The target is bacteriochlorophyll 4-vinyl reductase from Chloroflexales.

Target sequence: MSRSAKRTRRLLLEDAVVATTMNVARIGPNSIIQTITSLRETCSPDELRALLAGEAEGYLSHLPHEMIPEGEFHDLVRLLVARMGIERAGEVLYRSGELTADYVRANRIPAPIRTLLGLFPAQISLRLLLPAISKHAWTFAGSGKFSFSLSLTPSVSIGKPEGQDTSGIAAALCCYYCGAFTQMLRRLVSRRIELRETSCQAHGGPACVYQIVM

Starting minibinder: EEIVSNNDEENEEVQMELLLIVAKMLKKRGLGIKKIMKIFKMIYKFWQDDDDDDAESFFMSKVEKLVKKYLQ

Predicted structure:
């Protein structure tokens, strides 16, 4: 289990229990909040109500304010996959990831750090940023293990969540992570960055792996 | 199935090398060692858990020695 990084911990602690270890699989509320926001960007109010009817209808009026069990997010993703199909759910979740990254950048990364990252060449900024992402990864990946590589072909990966069967939603979750990492890296490191998925849990891989193309 | 992991929070030598590169860049921009070390403390806190003041102090002491050696 990875532990949170201390510096941004103060900004994230209002959303998490600091002493929480790897046996509490909770993630930030932005997973739900931004997924609903993403849906509102492309669905009419009637379409959204029909889509969320029943199990997720409460999200139309009440969104979480605190860390949530990762299973709550997975259940929402499962509902979306079932009702709009994996491809459309992936598009919604990619956008949700982008919105999550924008929120984290604006609200959880200290302004001096954001300024500092803008002063350096992209390769240096990437090397400064990825360790911090690694320390905070549990707030978005939950029980999935985050790792990264800074070799000639830099990459990030998120492993399969523990104790939950995510096989039917893995492709959509990978889109969420892809959107979040792509937007975060573009806003903090280089606008030219693209992520290329080189391995996916949905295709039998042990993790979602994204090559960072600069 | 092989995922190459390079988790730098567990590789102190890589972190020190990166910070030396950063220190050279900051000195080129006119910053003195006092400001450079303040920035490095901010980066370390950005990287690490705040619960371990002893680890931070140890790391900062090692980094300061490195910076003084190469930027003097």
């Amino acid at each position: 289990m990875s532990r949170s990084a201390k510096r941004t911990r103060r900004l994230l602690l209002e959303d998490a229990v600091v002493a929480t270890t790897m046996n509490v699989a909770r993630i930030g509320p932005n997973s739900i909040i931004q997924t609903i926001t993403s849906l509102r960007e492309t669905c009419s109010p009637d379409e959204l109500r029909a889509l969320l009817a029943g199990e997720a209808e409460g999200y139309l009026s009440h969104l979480p304010h605190e860390m949530i069990p990762e299973g709550e997010f997975h259940d929402l993703v499962r509902l979306l996959v079932a009702r709009m199909g994996i491809e459309r759910a992936g598009e919604v979740l990619y956008r949700s990831g982008e919105l999550t990254a924008d929120y984290v950048r604006a609200n959880r990364i200290p302004a001096p750090i954001r300024t500092l990252l803008g002063l350096f060449p992209a390769q240096i900024s990437l090397r400064l940023l990825l360790p911090a992402i690694s320390k905070h990864a549990w707030t978005f990946a939950g029980s999935g293990k985050f790792s990264f590589s800074l070799s000639l072909t830099p990459s990030v990966s998120i492993g399969k969540p523990e104790g939950q069967d995510t096989s039917g939603i893995a492709a959509a979750l990978c889109c969420y992570y892809c959107g979040a990492f792509t937007q975060m890296l573009r806003r903090l490191v280089s606008r030219r960055i693209e992520l290329r998925e080189t391995s996916c849990q949905a295709h039998g891989g042990p993790a979602c792996v994204y090559q960072i193309v600069m | 199935e092989e995922i190459v992991s390079n988790n730098d929070e567990e590789n102190e030598e890589v972190q020190m090398e990166l910070l030396l590169i950063v220190a050279k860049m900051l000195k080129k921009r006119g910053l003195g060692i006092k400001k450079i070390m303040k920035i490095f403390k901010m980066i370390y806190k950005f990287w690490q858990d705040d619960d371990d003041d002893d680890a931070e102090s140890f790391f900062m002491s090692k980094v300061e020695k490195l910076v003084k050696k190469y930027l003097q």

All structures and binding outcomes here are computed, not measured.

## Mutant 1

Q: Does changing the binder's glutamine 15 to arginine and glutamine 48 to phenylalanine strengthen or weaken the complex?

A: It is predicted to strengthen it, and this mutant becomes the incumbent, the design that further replacements build on. Arg15 grazes target Pro131, where glutamine had no lasting contact. Loop residue 48 goes from brushing target Lys135 to forming a backbone hydrogen bond with it. The binder also shifts, and its Met42 leaves target Ile113. Neither replacement can take sole credit.

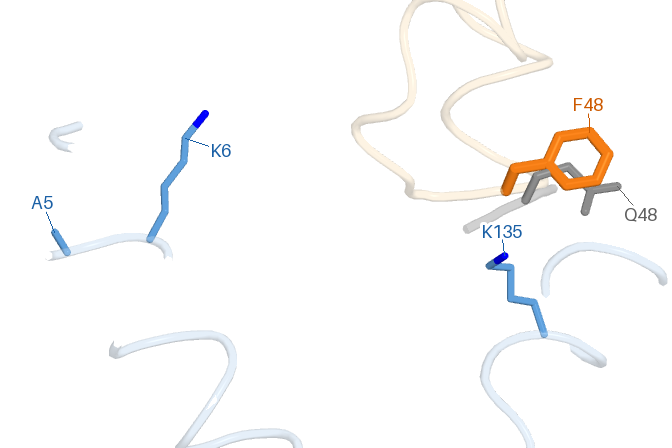
Glutamine 48 (gray) to phenylalanine (orange), with target Ala5, Lys6 and Lys135 in blue. Only one of the repeated predictions is pictured each time, with dashes for its possible hydrogen bonds; the discussion ignores those that don't recur across predictions.

## Mutant 2

Q: Do leucine 26 to isoleucine and phenylalanine 48 to methionine improve the binder, or are they a liability?

A: They are a large predicted liability, so the incumbent stays. Leu26, in the first helix, rests against target Phe120, but Ile26 loses that contact, perhaps because it branches closer to the backbone. Met48 only brushes target Lys135, without the hydrogen bond. The binder moves, and its Arg29 loses a hydrogen bond to the backbone of target Leu119.

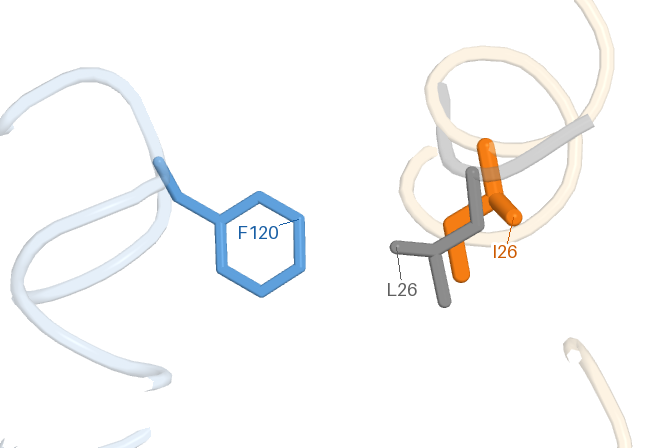
Leucine 26 to isoleucine, with target Phe120.

## Mutant 3

Q: After changing leucine 26 to methionine, tryptophan 47 to tyrosine and aspartate 49 to histidine, does binding go down?

A: Yes, predicted binding falls sharply. In the incumbent, Leu26 meets target Phe120 and Asp49 meets target His136, while Trp47 lies against target Leu128 and Ala132 and hydrogen-bonds to the Leu128 backbone. Tyrosine's smaller ring may not manage both jobs, but the mutant cannot be placed reliably on the target, so the cause is uncertain.

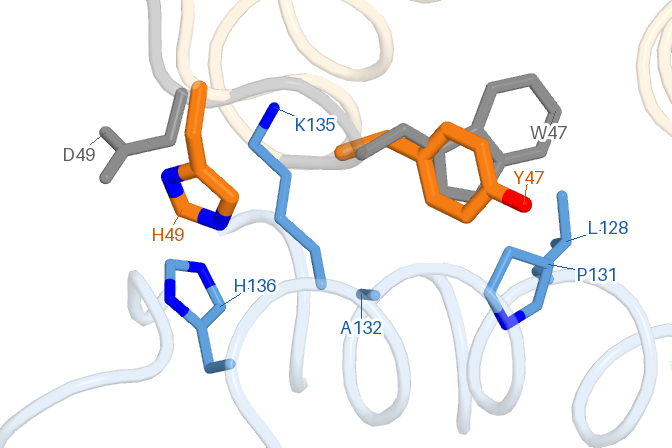
Tryptophan 47 to tyrosine and aspartate 49 to histidine, overlaid on the incumbent's pose, with target Leu128, Ala132 and His136.

## Mutant 4

Q: Can I change isoleucine 21 to methionine, phenylalanine 46 to tryptophan and phenylalanine 48 to tyrosine without losing binding?

A: Yes, binding is expected to hold steady, though the replacements are not kept. Met21 sits more fully against target Ile124 than isoleucine does. Trp46, in the second helix, covers the same hydrophobic patch as phenylalanine: target Ile109, Ile113, Leu129 and Ala132. Tyr48 keeps the backbone hydrogen bond to target Lys135. Both aromatic positions seem to tolerate a larger side chain.

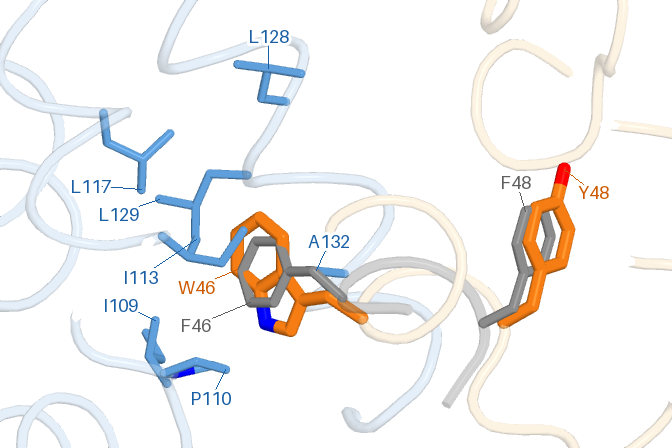
Phenylalanine 46 to tryptophan and phenylalanine 48 to tyrosine, with target Ile109, Ile113, Leu129 and Ala132.

## Mutant 5

Q: Do glutamate 1 to tryptophan, leucine 18 to alanine and phenylalanine 48 to leucine strengthen or weaken the complex?

A: They greatly weaken the modelled complex. Leu18, in the first helix, spans target Ile124, Arg127 and Leu128, whereas alanine reaches only Arg127. Binder Ile43 also leaves target Leu128, and binder Leu48 touches target Lys135 without the hydrogen bond. In the shifted complex, the binder's Trp1 meets target Arg127, and its Ile3 and Ser5 pair backbones with target Leu150 and Phe148. These gains apparently cannot offset the losses.

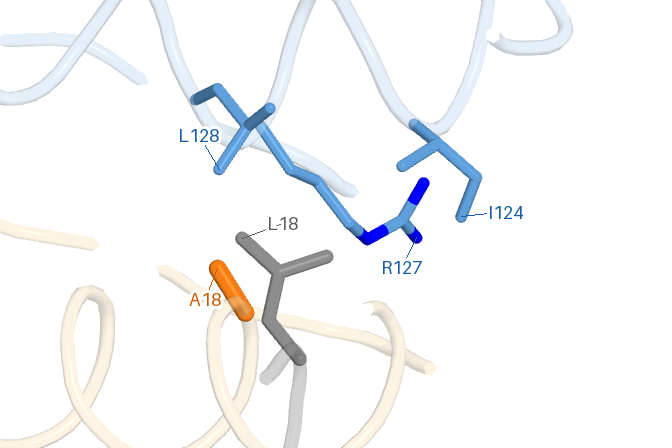
Leucine 18 to alanine, with target Ile124, Arg127 and Leu128.

## Mutant 6

Q: Do valine 22 to tyrosine, methionine 25 to valine and isoleucine 43 to tryptophan help binding or hurt it?

A: They hurt predicted binding badly. In the incumbent, Val22 contacts target Phe120 and Leu128, Met25 contacts target Phe120 and Pro121, and Ile43 contacts target Leu116 and Leu128. Bulky rings at 22 and 43 might crowd this hydrophobic surface, but with no dependable structure of the mutant complex, that is conjecture.

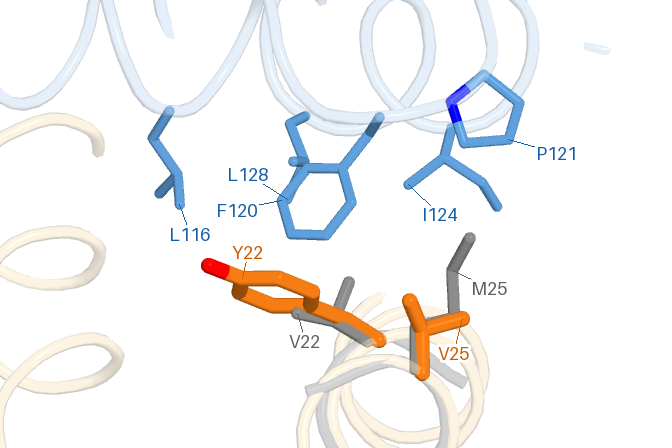
Valine 22 to tyrosine and methionine 25 to valine, overlaid on the incumbent's pose, with target Phe120, Pro121 and Leu128.

## Mutant 7

Q: With glutamate 2 to aspartate, leucine 26 to methionine and aspartate 49 to asparagine, does binding drop?

A: Yes, it is predicted to drop. Binder residue 2 loses a faint contact with target Ser149, and Met26 only skims target Phe120. Asn49 stays against target His136, as aspartate does. Looser packing at 26 is a plausible cause, though it is not tested alone.

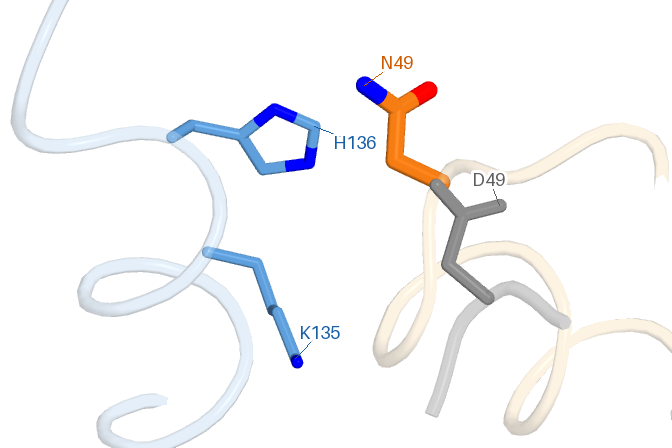
Aspartate 49 to asparagine, with target Lys135 and His136.

## Mutant 8

Q: Can I order isoleucine 21 to glutamate, aspartate 50 to proline and valine 63 to alanine without worrying about binding?

A: Yes, binding is expected to improve, and this mutant becomes the incumbent. Where Ile21 merely grazed target Ile124, Glu21 settles against it and forms a salt bridge with target Arg127. Binder positions 50, in a loop, and 63, in the third helix, have no lasting target contact before or after. The charge pair is the likeliest contributor, although the other replacements could act indirectly.

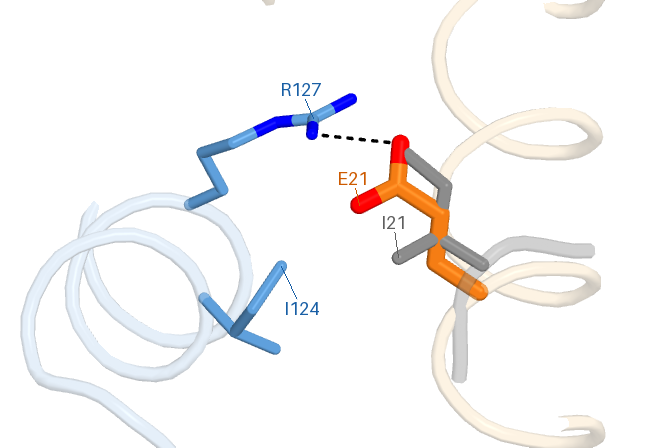
Isoleucine 21 to glutamate, with target Ile124 and Arg127.

## Mutant 9

Q: Do aspartate 49 to glycine, phenylalanine 58 to lysine and lysine 65 to alanine strengthen or weaken the complex?

A: Neither, by prediction, so the incumbent stays. Gly49 gives up light contacts with target Lys135 and His136, which appear dispensable, and the binder shifts. Its third-helix positions 58 and 65 remain outside the interface.

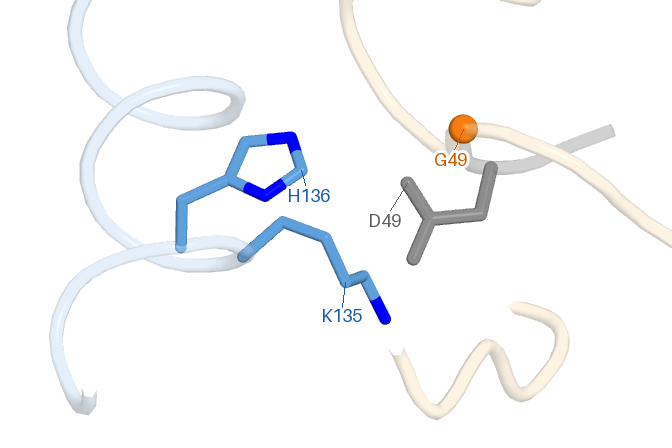
Aspartate 49 to glycine, with target Lys135 and His136.

## Mutant 10

Q: Are glutamate 1 to asparagine and methionine 25 to leucine an improvement or a liability?

A: Neither; they are neutral for predicted binding. Met25, in the first helix, stretches across target Phe120, Pro121 and Ile124, while the shorter leucine keeps only Phe120. Binder residue 1 has no stable partner on the target in either form.

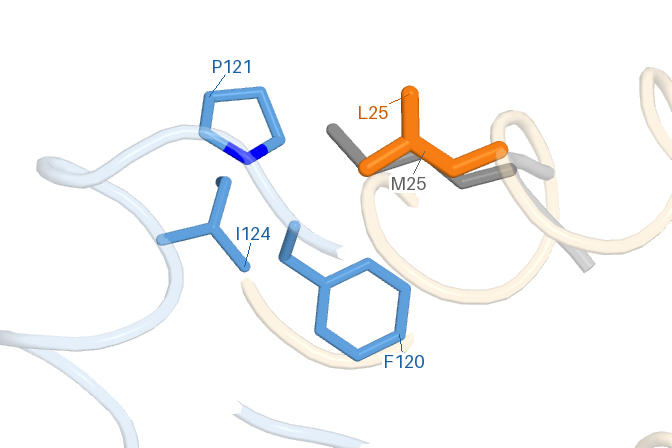
Methionine 25 to leucine, with target Phe120, Pro121 and Ile124.

## Mutant 11

Q: After isoleucine 3 to asparagine, methionine 25 to asparagine and phenylalanine 58 to leucine, does binding go down?

A: No, computed binding stays level. Binder residue 3 loses a slight touch on target Ser149, and residue 58 remains off the interface. Asn25 keeps target Phe120 but loses Pro121 and Ile124. That even a polar side chain is tolerated suggests methionine's wider reach adds little.

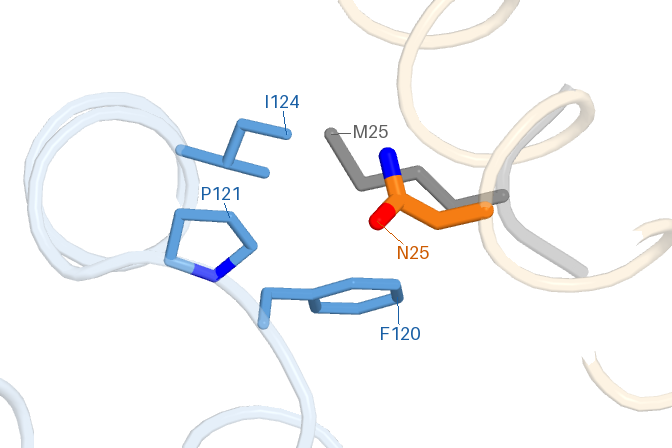
Methionine 25 to asparagine, with target Phe120, Pro121 and Ile124.

## Mutant 12

Q: Can I change methionine 25 to leucine and glutamine 72 to asparagine without sacrificing binding?

A: Yes, predicted binding is about the same. Leu25 again retains only target Phe120, and the binder's last residue makes no steady contact either way.

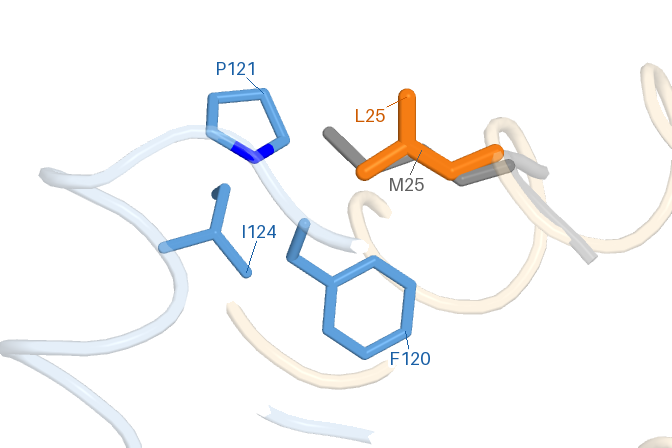
Methionine 25 to leucine, beside target Phe120, Pro121 and Ile124.

## Mutant 13

Q: Does combining methionine 25 to leucine with aspartate 49 to glycine strengthen or weaken the complex?

A: It is predicted to do neither, and the incumbent keeps Met25 and Asp49. Leu25 holds target Phe120 and Pro121 but not Ile124. Gly49 still brushes target Lys135 but leaves His136. These contacts seem expendable even when lost together.

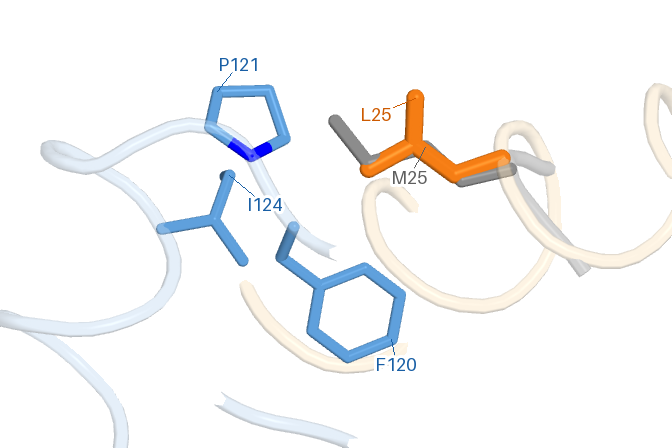
Methionine 25 to leucine, shown with target Phe120, Pro121 and Ile124.

## Mutant 14

Q: Do leucine 18 to phenylalanine and isoleucine 43 to leucine improve binding, or are they a liability?

A: They are a predicted liability. Both positions keep their target partners: Ile124, Arg127 and Leu128 for Phe18, and Leu116 and Leu128 for Leu43. However, binder Val22 loses target Leu128, and binder Met25 loses target Pro121. The new side chains are still hydrophobic, but their shapes may disturb the packing nearby.

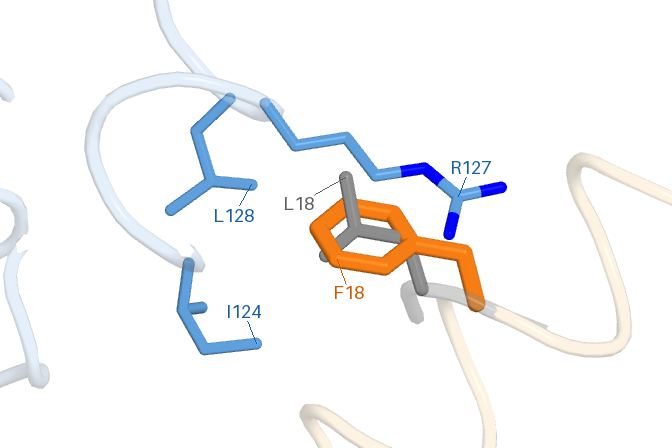
Leucine 18 to phenylalanine, with target Ile124, Arg127 and Leu128.

## Mutant 15

Q: With arginine 15 to glycine and glutamate 21 to lysine, does binding fall?

A: Yes, modelled binding falls steeply. Lys21 puts a positive charge beside target Arg127, probably turning the salt bridge's attraction into repulsion. Gly15 loses the light touch on target Pro131 and may loosen the first helix, while binder Met25 leaves target Ile124. Either replacement could contribute.

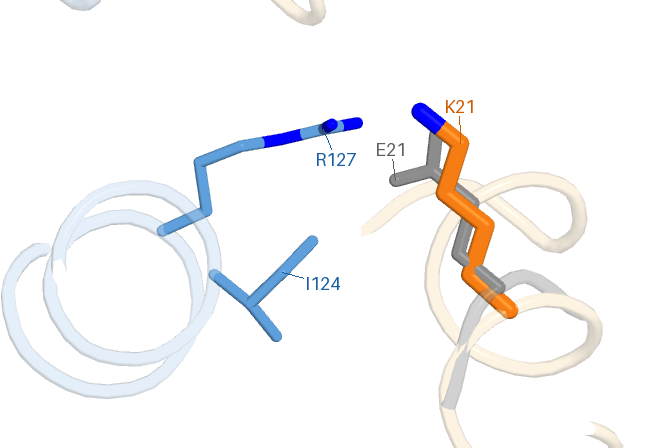
Glutamate 21 to lysine, with target Ile124 and Arg127.

## What the predictions favor

The best design is mutant 8, predicted to bind far better than the start. It carries glutamine 15 to arginine, isoleucine 21 to glutamate, glutamine 48 to phenylalanine, aspartate 50 to proline and valine 63 to alanine.

Final sequence: EEIVSNNDEENEEVRMELLLEVAKMLKKRGLGIKKIMKIFKMIYKFWFDPDDDDAESFFMSKAEKLVKKYLQ

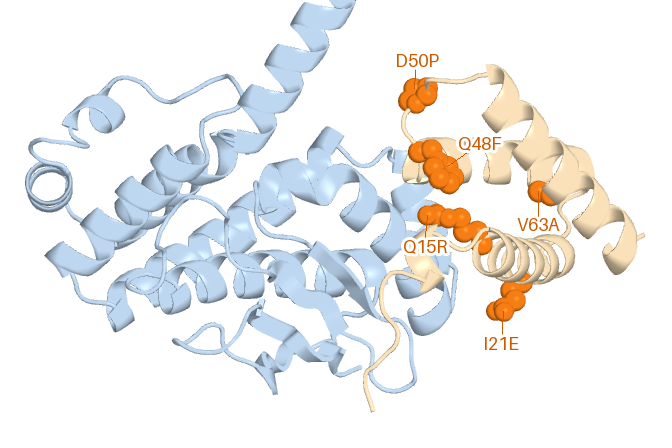
The final complex, with the target pale blue, the binder pale orange and side chains that differ from the start as orange spheres.

The predictions favor a hydrophobic face formed by the binder's first two helices. Aliphatic Leu18, Val22, Leu26, Ile39 and Ile43 cover target Leu116, Phe120, Ile124 and Leu128. Phenylalanine or tryptophan at binder position 46 suits the patch around target Ile109 and Leu129, and binder Trp47 combines packing with a hydrogen bond to the backbone of target Leu128. Beside this face, the predictions favor glutamate at 21, opposite target Arg127, and an aromatic residue at 48. Binder position 25 tolerates leucine or asparagine, and 49 tolerates glycine.

Because the replacements come in groups, the warnings are inferences: avoid a positive charge at binder position 21, shrinking or enlarging Leu18, reshaping Leu26 or Ile43, a bulky ring at 22, and a smaller ring in place of Trp47.